Minibinder design against L-2,4-diaminobutyric acid acetyltransferase

The target was L-2,4-diaminobutyric acid acetyltransferase from Actinomycetota.

Target sequence: MPDEIEIRSPTMDDGAAMWRLAAAAGELDVNSSYAYLLWCRDFSATSVVAVAPDGTGLAGFITGYMRPDDPSVLLVWQVAVSPEHRRKGIAAAMLDEMVAVSARHGGTHLETTVTPGNVPSRAMFAALAERHSAQSLESELMVSGHFPDAHEPERLIRMGPFR

Starting binder sequence: MKEELKEMLKEAWKTFEEGNLLETAEQLEEVVKELSKIMKSESVKMLLKLAKEYKKEVEKTGKGFRQIIMLMIMIEIMIQRLINKQ

Predicted starting complex, target first:
């Protein structure tokens, strides 16, 4: 991974770029542009962006929050990497920073939700847990009956403790 | 007032779990409207626009399940932050 990749908290100036990146990634549920502005304004302390070293804008982002019901856990909501910057270790670098972000907020665990068929995301989080020698526990969170469309059930992955 | 917001959001979660996505969206708009009476901020203005947008999307398509979840989470965190500032 290039030494020049900058990983930092988002600012309001990042909102439009995050929205465009989510749309370009093609596999995320794309949210309203207002949602990304709120992430940049009110949830920035638990989120990150990766800035491309070549000046082309954002290479990726992660949105996240400390769970209100369990502040020891940072929930990772979305991970996105620009198609032009894939296979460069950017997602791994951002996730490593989210572990540090969680620790700075008193967290010891990360959580995310994935569908059983999302093999790339499941592999990414498994690798994160392995790199940090953390345990990974999977449980049922949302069943397909909760989705009015034919959405696959969502599984909760809890990773930790992180050192 | 802050306790009332928490109870309204809890009721919206129950409606969501029962599978009534449109009623959930309507309840969430009401929560944000009540929040806007307490907080006069750009964040709450944007949140209200988001709630109205998602309600319209649910009315039109019957879809937006994950957007409604995200909206509930954002509202919960904002209410918790309001409480913590006291």
């Amino acid at each position: 991974m290039p030494d020049e990749i900058e990983i930092r908290s988002p600012t309001m100036d990042d909102g439009a770029a995050m929205w465009r990146l989510a749309a370009a990634a093609g596999e995320l549920d794309v949210n309203s542009s207002y949602a990304y502005l709120l992430w940049c304004r009110d949830f920035s302390a638990t989120s990150v962006v990766a800035v491309a070293p070549d000046g082309t804008g954002l290479a990726g982002f992660i949105t996240g929050y400390m769970r209100p019901d369990d502040p020891s856990v940072l929930l990772v909501w979305q991970v996105a990497v620009s198609p032009e910057h894939r296979r460069k270790g950017i997602a791994a670098a951002m996730l490593d920073e989210m572990v540090a972000v969680s620790a700075r907020h008193g967290g010891t665990h990360l959580e995310t939700t994935v569908t059983p068929g999302n093999v790339p995301s499941r592999a990414m989080f498994a690798a994160l847990a392995e790199r940090h020698s953390a345990q990974s526990l999977e449980s049922e969170l949302m069943v397909s009956g909760h989705f009015p469309d034919a959405h696959e059930p969502e599984r909760l992955i809890r990773m930790g403790p992180f050192r | 007032m802050k306790e009332e917001l928490k109870e309204m959001l809890k009721e919206a979660w129950k409606t969501f779990e029962e599978g009534n996505l449109l009623e959930t969206a309507e309840q969430l708009e009401e929560v944000v409207k009540e929040l806007s009476k307490i907080m006069k901020s750009e964040s709450v203005k944007m949140l209200l626009k988001l709630a109205k947008e998602y309600k319209k999307e649910v009315e039109k398509t019957g879809k937006g399940f994950r957007q409604i979840i995200m909206l509930m989470i954002m509202i919960e965190i904002m209410i918790q932050r309001l409480i913590n500032k006291q």

All structures and changes in binding described here came from computation, not experiment.

Trial 1 introduced S43R, and predicted binding was much weaker than for the starting design. In the binder's third helix, S43 had hydrogen-bonded to target R41 and D42, whereas the mutant could not be placed reliably on the target. Arginine might seem a good partner for an aspartate, but it probably needed more room than serine and brought positive charge close to target R41.

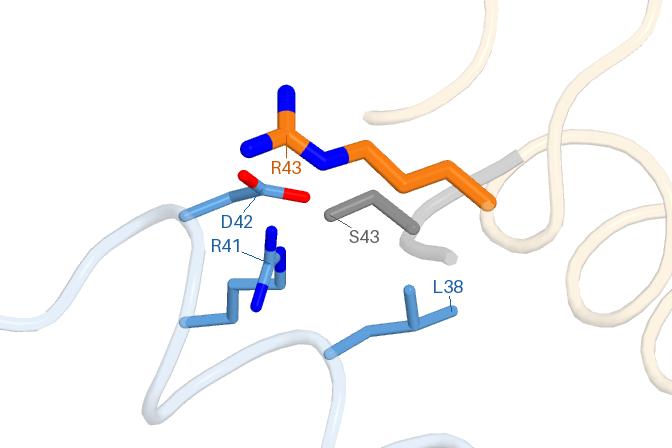
S43R near target L38, R41 and D42, with the old side chain in gray, the new one in orange and target residues in blue. Here and below, any dashes link polar atoms that lie close in one sampled model; the description keeps to bonds found in a majority of the models.

Trial 2 combined S43R with Y54L and I73T, and it underperformed the starting design in silico. Besides the serine's hydrogen bonds, the mutations put at risk the packing of binder Y54 on target S32 and of binder I73 on target Y65. No dependable complex emerged, and the contacts did not explain why the loss was milder than with S43R alone.

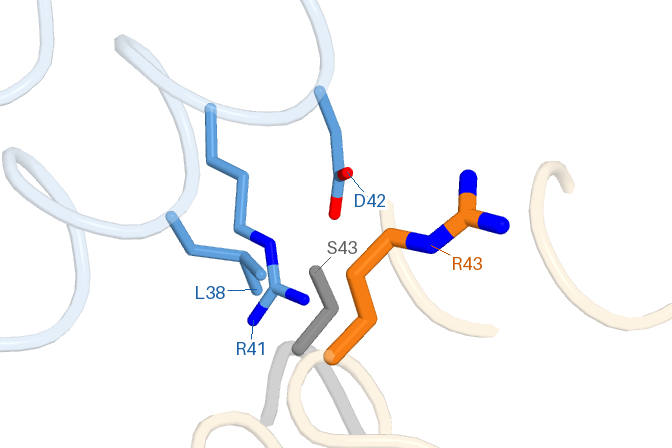
S43R with target L38, R41 and D42.

In trial 3, L50F, I73L and I77L together gave much lower predicted affinity. Binder L50 had rested on target Y34 and A35, while in the fourth helix I73 met target Y65 and I77 met target F43, Y65 and P68. The binding mode became uncertain. All the replacements were hydrophobic, which suggested that shape also mattered here, though no single mutation could be blamed.

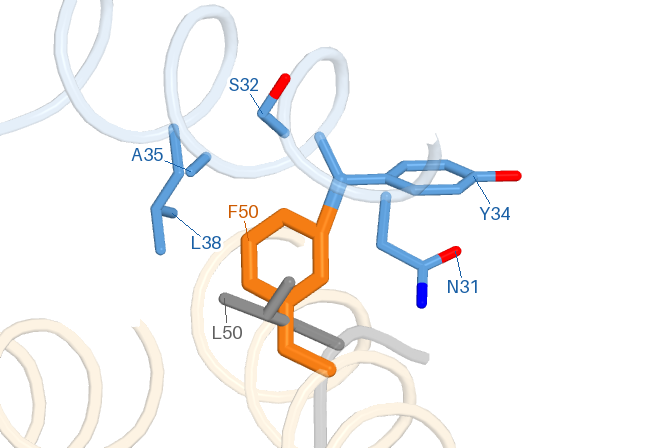
L50F with target N31, S32, Y34, A35 and L38.

Trial 4 tested M78L, which outperformed the starting design by a wide margin in silico. This fourth-helix position packed on target D42 both before and after, so the contacts alone did not account for the gain. Leucine favors helices and is less flexible than methionine, and may have held the same contact at a lower cost in freedom of motion. The mutant became the best design so far.

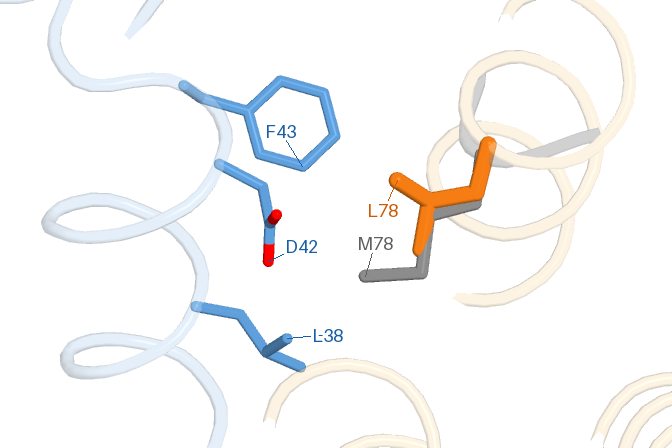
M78L with target L38, D42 and F43.

Trial 5 added L47Y, F65L and M70A to that design, and predicted binding was far weaker. Binder L47 had only grazed target L38, F65 had packed on F147 in a target loop, and M70 had lain against target A35, W39 and W77. The mutant had no well-defined placement. Enlarging one side chain while shrinking the others could have caused both crowding and gaps, and all were discarded.

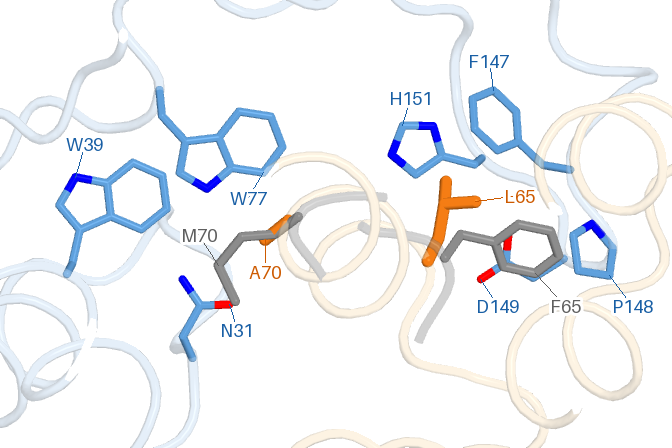
M70A and F65L with target N31, W39, W77, F147, P148, D149 and H151.

With E76Q in trial 6, predicted affinity was lower than for the best design so far. The glutamine kept the fourth helix's packing on target P68 and added a hydrogen bond to target D69. Elsewhere, binder R66 gained packing on target E154 but lost its salt bridge to target D29. Removing a negative charge near an aspartate looked favorable locally, but the change around R66 may have outweighed it.

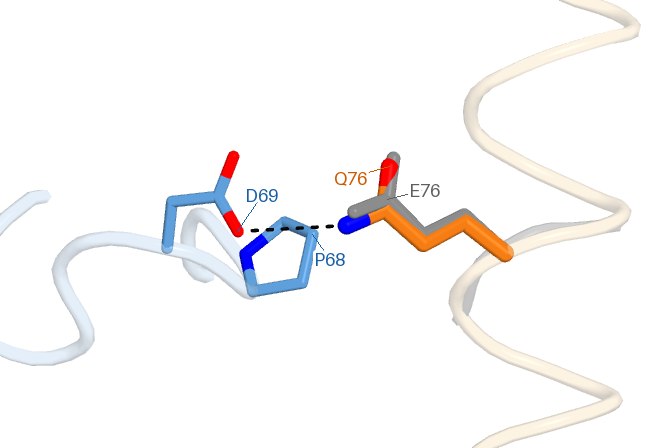
E76Q with target P68 and D69.

Trial 7 tried I77F alone, and it underperformed badly in silico. The isoleucine had fitted against target F43, Y65 and P68, and with phenylalanine there was no trustworthy model of the complex. Although the surroundings were aromatic, a rigid ring was probably too bulky for the space.

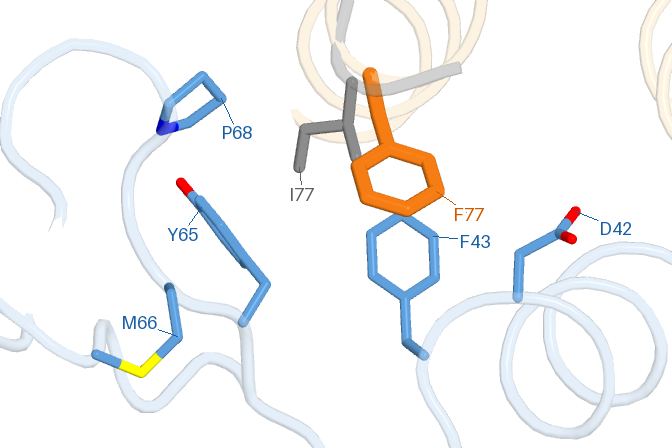
I77F with target D42, F43, Y65, M66 and P68.

Trial 8 brought together E42P, E53N and I77L, for which predicted binding was much weaker. Binder P42 packed on target R41, which the glutamate had only brushed. However, binder N53 lost the hydrogen bond to target S32 and most of the contact with target Y34. Binder L77 kept target F43 and P68 but no longer reached Y65, and binder L78 came off target D42. These losses could not be ranked, and proline may also have disturbed the third helix.

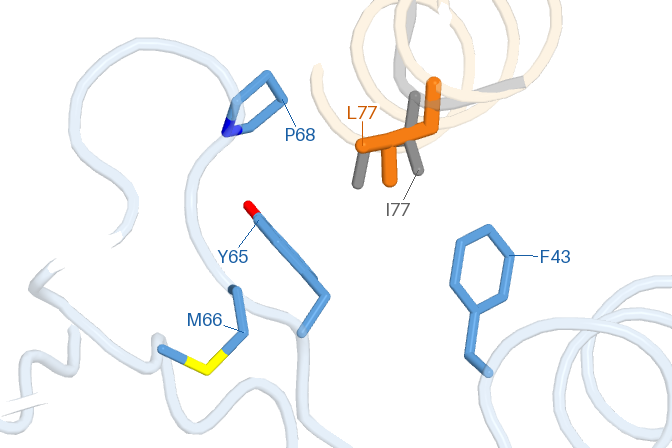
I77L with target F43, Y65, M66 and P68.

The single mutation E42N, in trial 9, left predicted affinity far lower. Old and new side chains both made only glancing contact with target R41, but other residues shifted. Binder R81 gained a salt bridge to target D42, while binder M46, E53 and L78 lost their packing on target L38, Y34 and D42, respectively. The glutamate may have helped seat the binder, through its charge near target R41 or its greater preference for a helix.

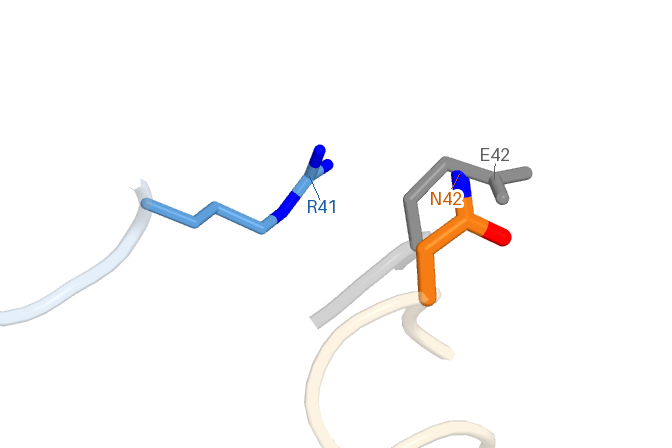
E42N with target R41.

Trial 10 made the mutation L50E, and predicted binding was much weaker. The leucine had covered Y34 and A35 on the target helix, and the glutamate variant found no convincing bound arrangement. Burying a carboxylate against an aromatic ring and a methyl group costs hydration with little in return, a likely reason for the loss.

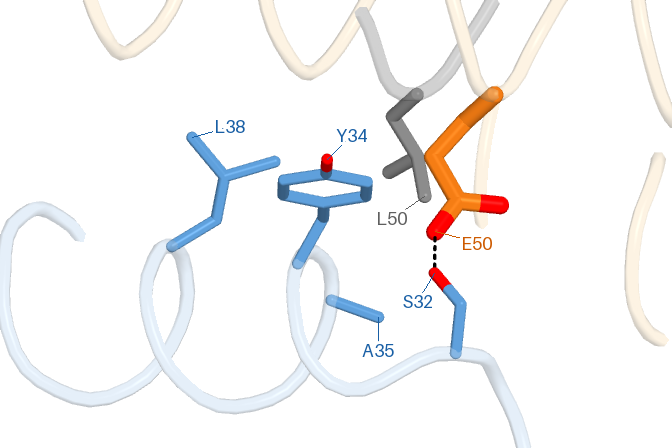
L50E with target S32, Y34, A35 and L38.

For M46L in trial 11, predicted affinity was higher. Like the methionine, the leucine packed from the third helix onto target L37 and L38, and binder E42 now packed on target R41 as well. A branched, less flexible side chain may have settled better against the target's leucines. The best design so far now carried M46L and M78L.

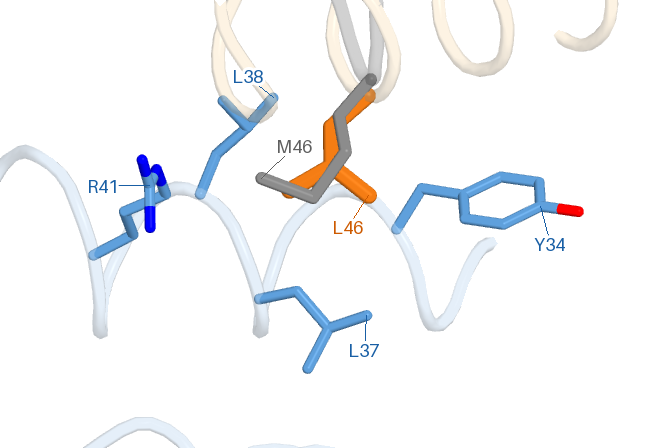
M46L with target Y34, L37, L38 and R41.

Trial 12 combined E17K, M70Q and E76Q, and it underperformed that design in silico. In the first helix, binder E17 had packed on target S144, whereas lysine only skimmed target S144 and G145. Binder Q70 kept target W77 and hydrogen-bonded to target N31, but gave up target A35 and W39. Binder Q76 again bonded to target D69, and binder L47 gained packing on target L38. E76Q had lowered predicted affinity by itself, so it was a plausible contributor.

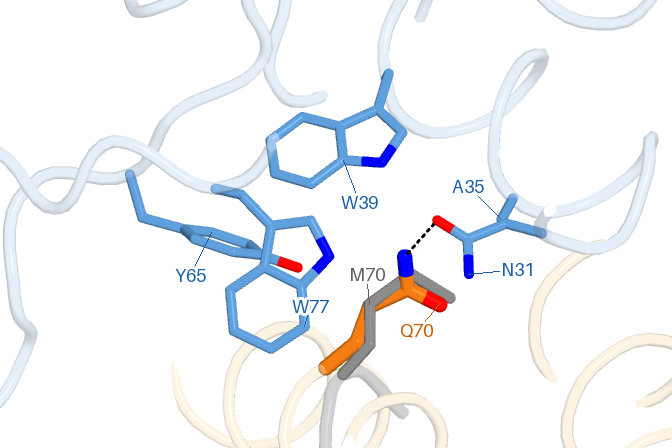
M70Q with target N31, A35, W39, Y65 and W77.

In trial 13, E57A, F65E and E76Q left predicted binding about unchanged. Binder position 57 went from no lasting contact to a light touch on target V30, and binder L47 gained packing on target L38. Binder E65 still packed on target F147, and Q76 stayed on target P68 without bonding to D69. An aromatic ring at binder position 65 thus seemed dispensable in this combination, although opposing effects could have cancelled. None of these mutations was kept.

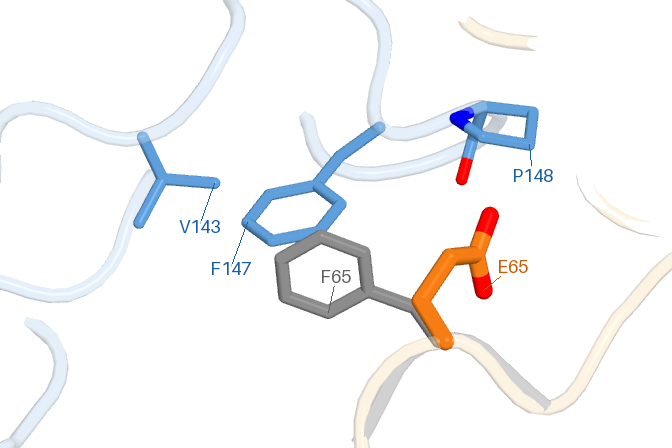
F65E with target V143, F147 and P148.

Trial 14 tested E17K, E57Q and M70Q, and predicted binding was stronger. Binder K17 left target S144 and lightly touched H146, Q57 grazed target V30, and Q70 kept target W77 while losing A35 and W39. These sparse contacts did not explain the gain. The design differed from that of trial 12 only at positions 57 and 76, so gaining Q57, keeping E76 or both made the difference between them. All three mutations were carried into the best design so far.

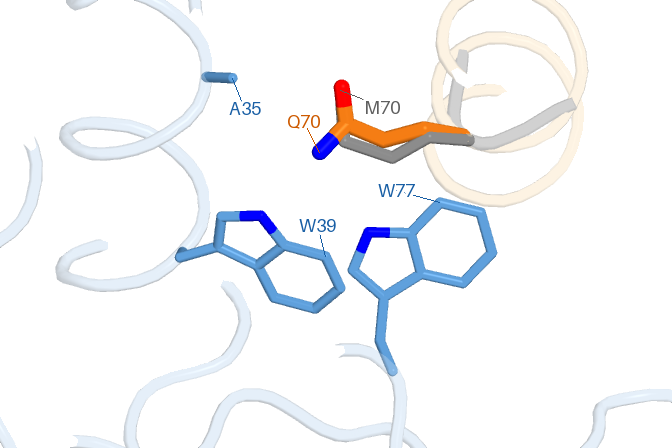
M70Q with target A35, W39 and W77.

With S43N in trial 15, predicted affinity was much lower. The asparagine hydrogen-bonded to and packed on target D42, but lost the serine's bond to target R41. New packing of binder F65 and I69 on target M142 did not make up for the change. Taken with S43R, this suggested that the site needed a very small polar side chain able to engage both target residues.

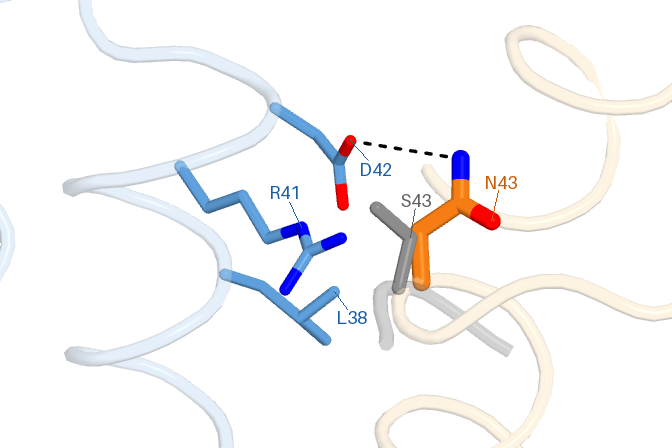
S43N with target L38, R41 and D42.

Trial 16 introduced F16V, which performed about as well in silico as the best design so far. Valine in the first helix still packed on target F147. Binder L21 joined it there, binder F65 gained target V143, and binder R66 hydrogen-bonded to target T113. These adjustments may have offset the smaller side chain, but with no clear advantage F16 was retained.

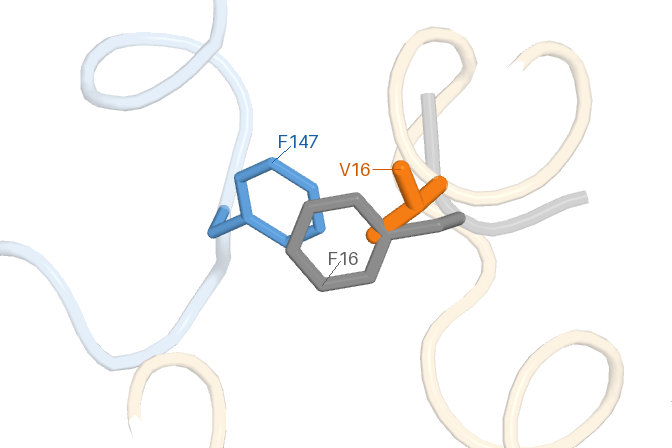
F16V with target F147.

Trial 17 combined V31I, E53D and E76Q, and predicted binding was weaker. Binder position 31, in the second helix, had no persistent target contact in either form. Binder D53 kept the hydrogen bond to target S32 and the packing on Y34, and added packing on S32. Binder Q76 bonded to target D69, and R66 to target T113. The contacts gave no clear cause, though E76Q and aspartate's poorer helix preference were both candidates.

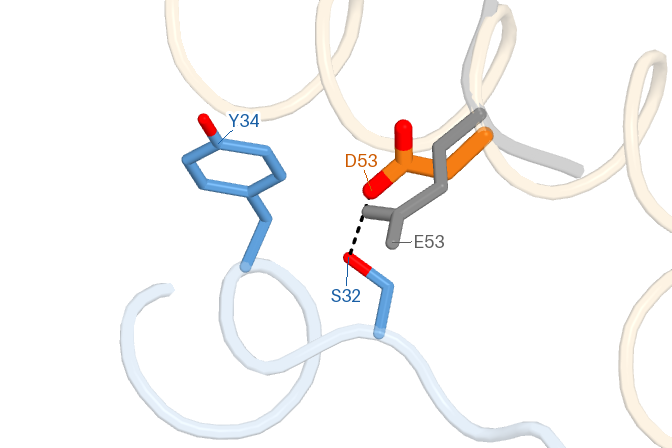
E53D with target S32 and Y34.

The best design overall was that of trial 14, carrying E17K, M46L, E57Q, M70Q and M78L. Its modelled interface was well defined, and its predicted affinity was much higher than that of the starting design.

Final binder sequence: MKEELKEMLKEAWKTFKEGNLLETAEQLEEVVKELSKIMKSESVKLLLKLAKEYKKQVEKTGKGFRQIIQLMIMIEILIQRLINKQ

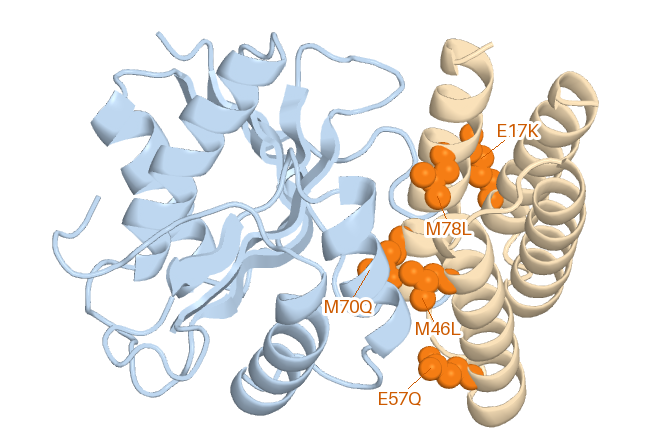
The final complex, with the target in pale blue, the binder in pale orange and side chains that differ from the start as orange spheres.

Overall, the predictions favored a binder whose third and fourth helices laid well-fitted aliphatic side chains on the target. Leucine suited binder position 46 against target L37 and L38, position 50 against target Y34 and A35, and position 78 against target D42. Isoleucine suited position 77 against target F43, Y65 and P68. Binder M74, on target L38, W39 and F43, and I69, on target W77, also carried the interface but were never varied.

Among polar residues, the predictions favored a small serine at binder position 43, bonded to target R41 and D42, and glutamate at positions 42 and 76. Binder E53 on target S32, R66 on target E154 and R81 on the backbone of target D42 supplied further polar links. Binder positions 16 and 65, near target F147, appeared more tolerant, and glutamine was accepted at position 70 in combination. The changes to avoid were a larger side chain at 43, a negative charge at 50, an aromatic ring at 77, asparagine at 42 and glutamine at 76, even where they offered a new hydrogen bond or salt bridge.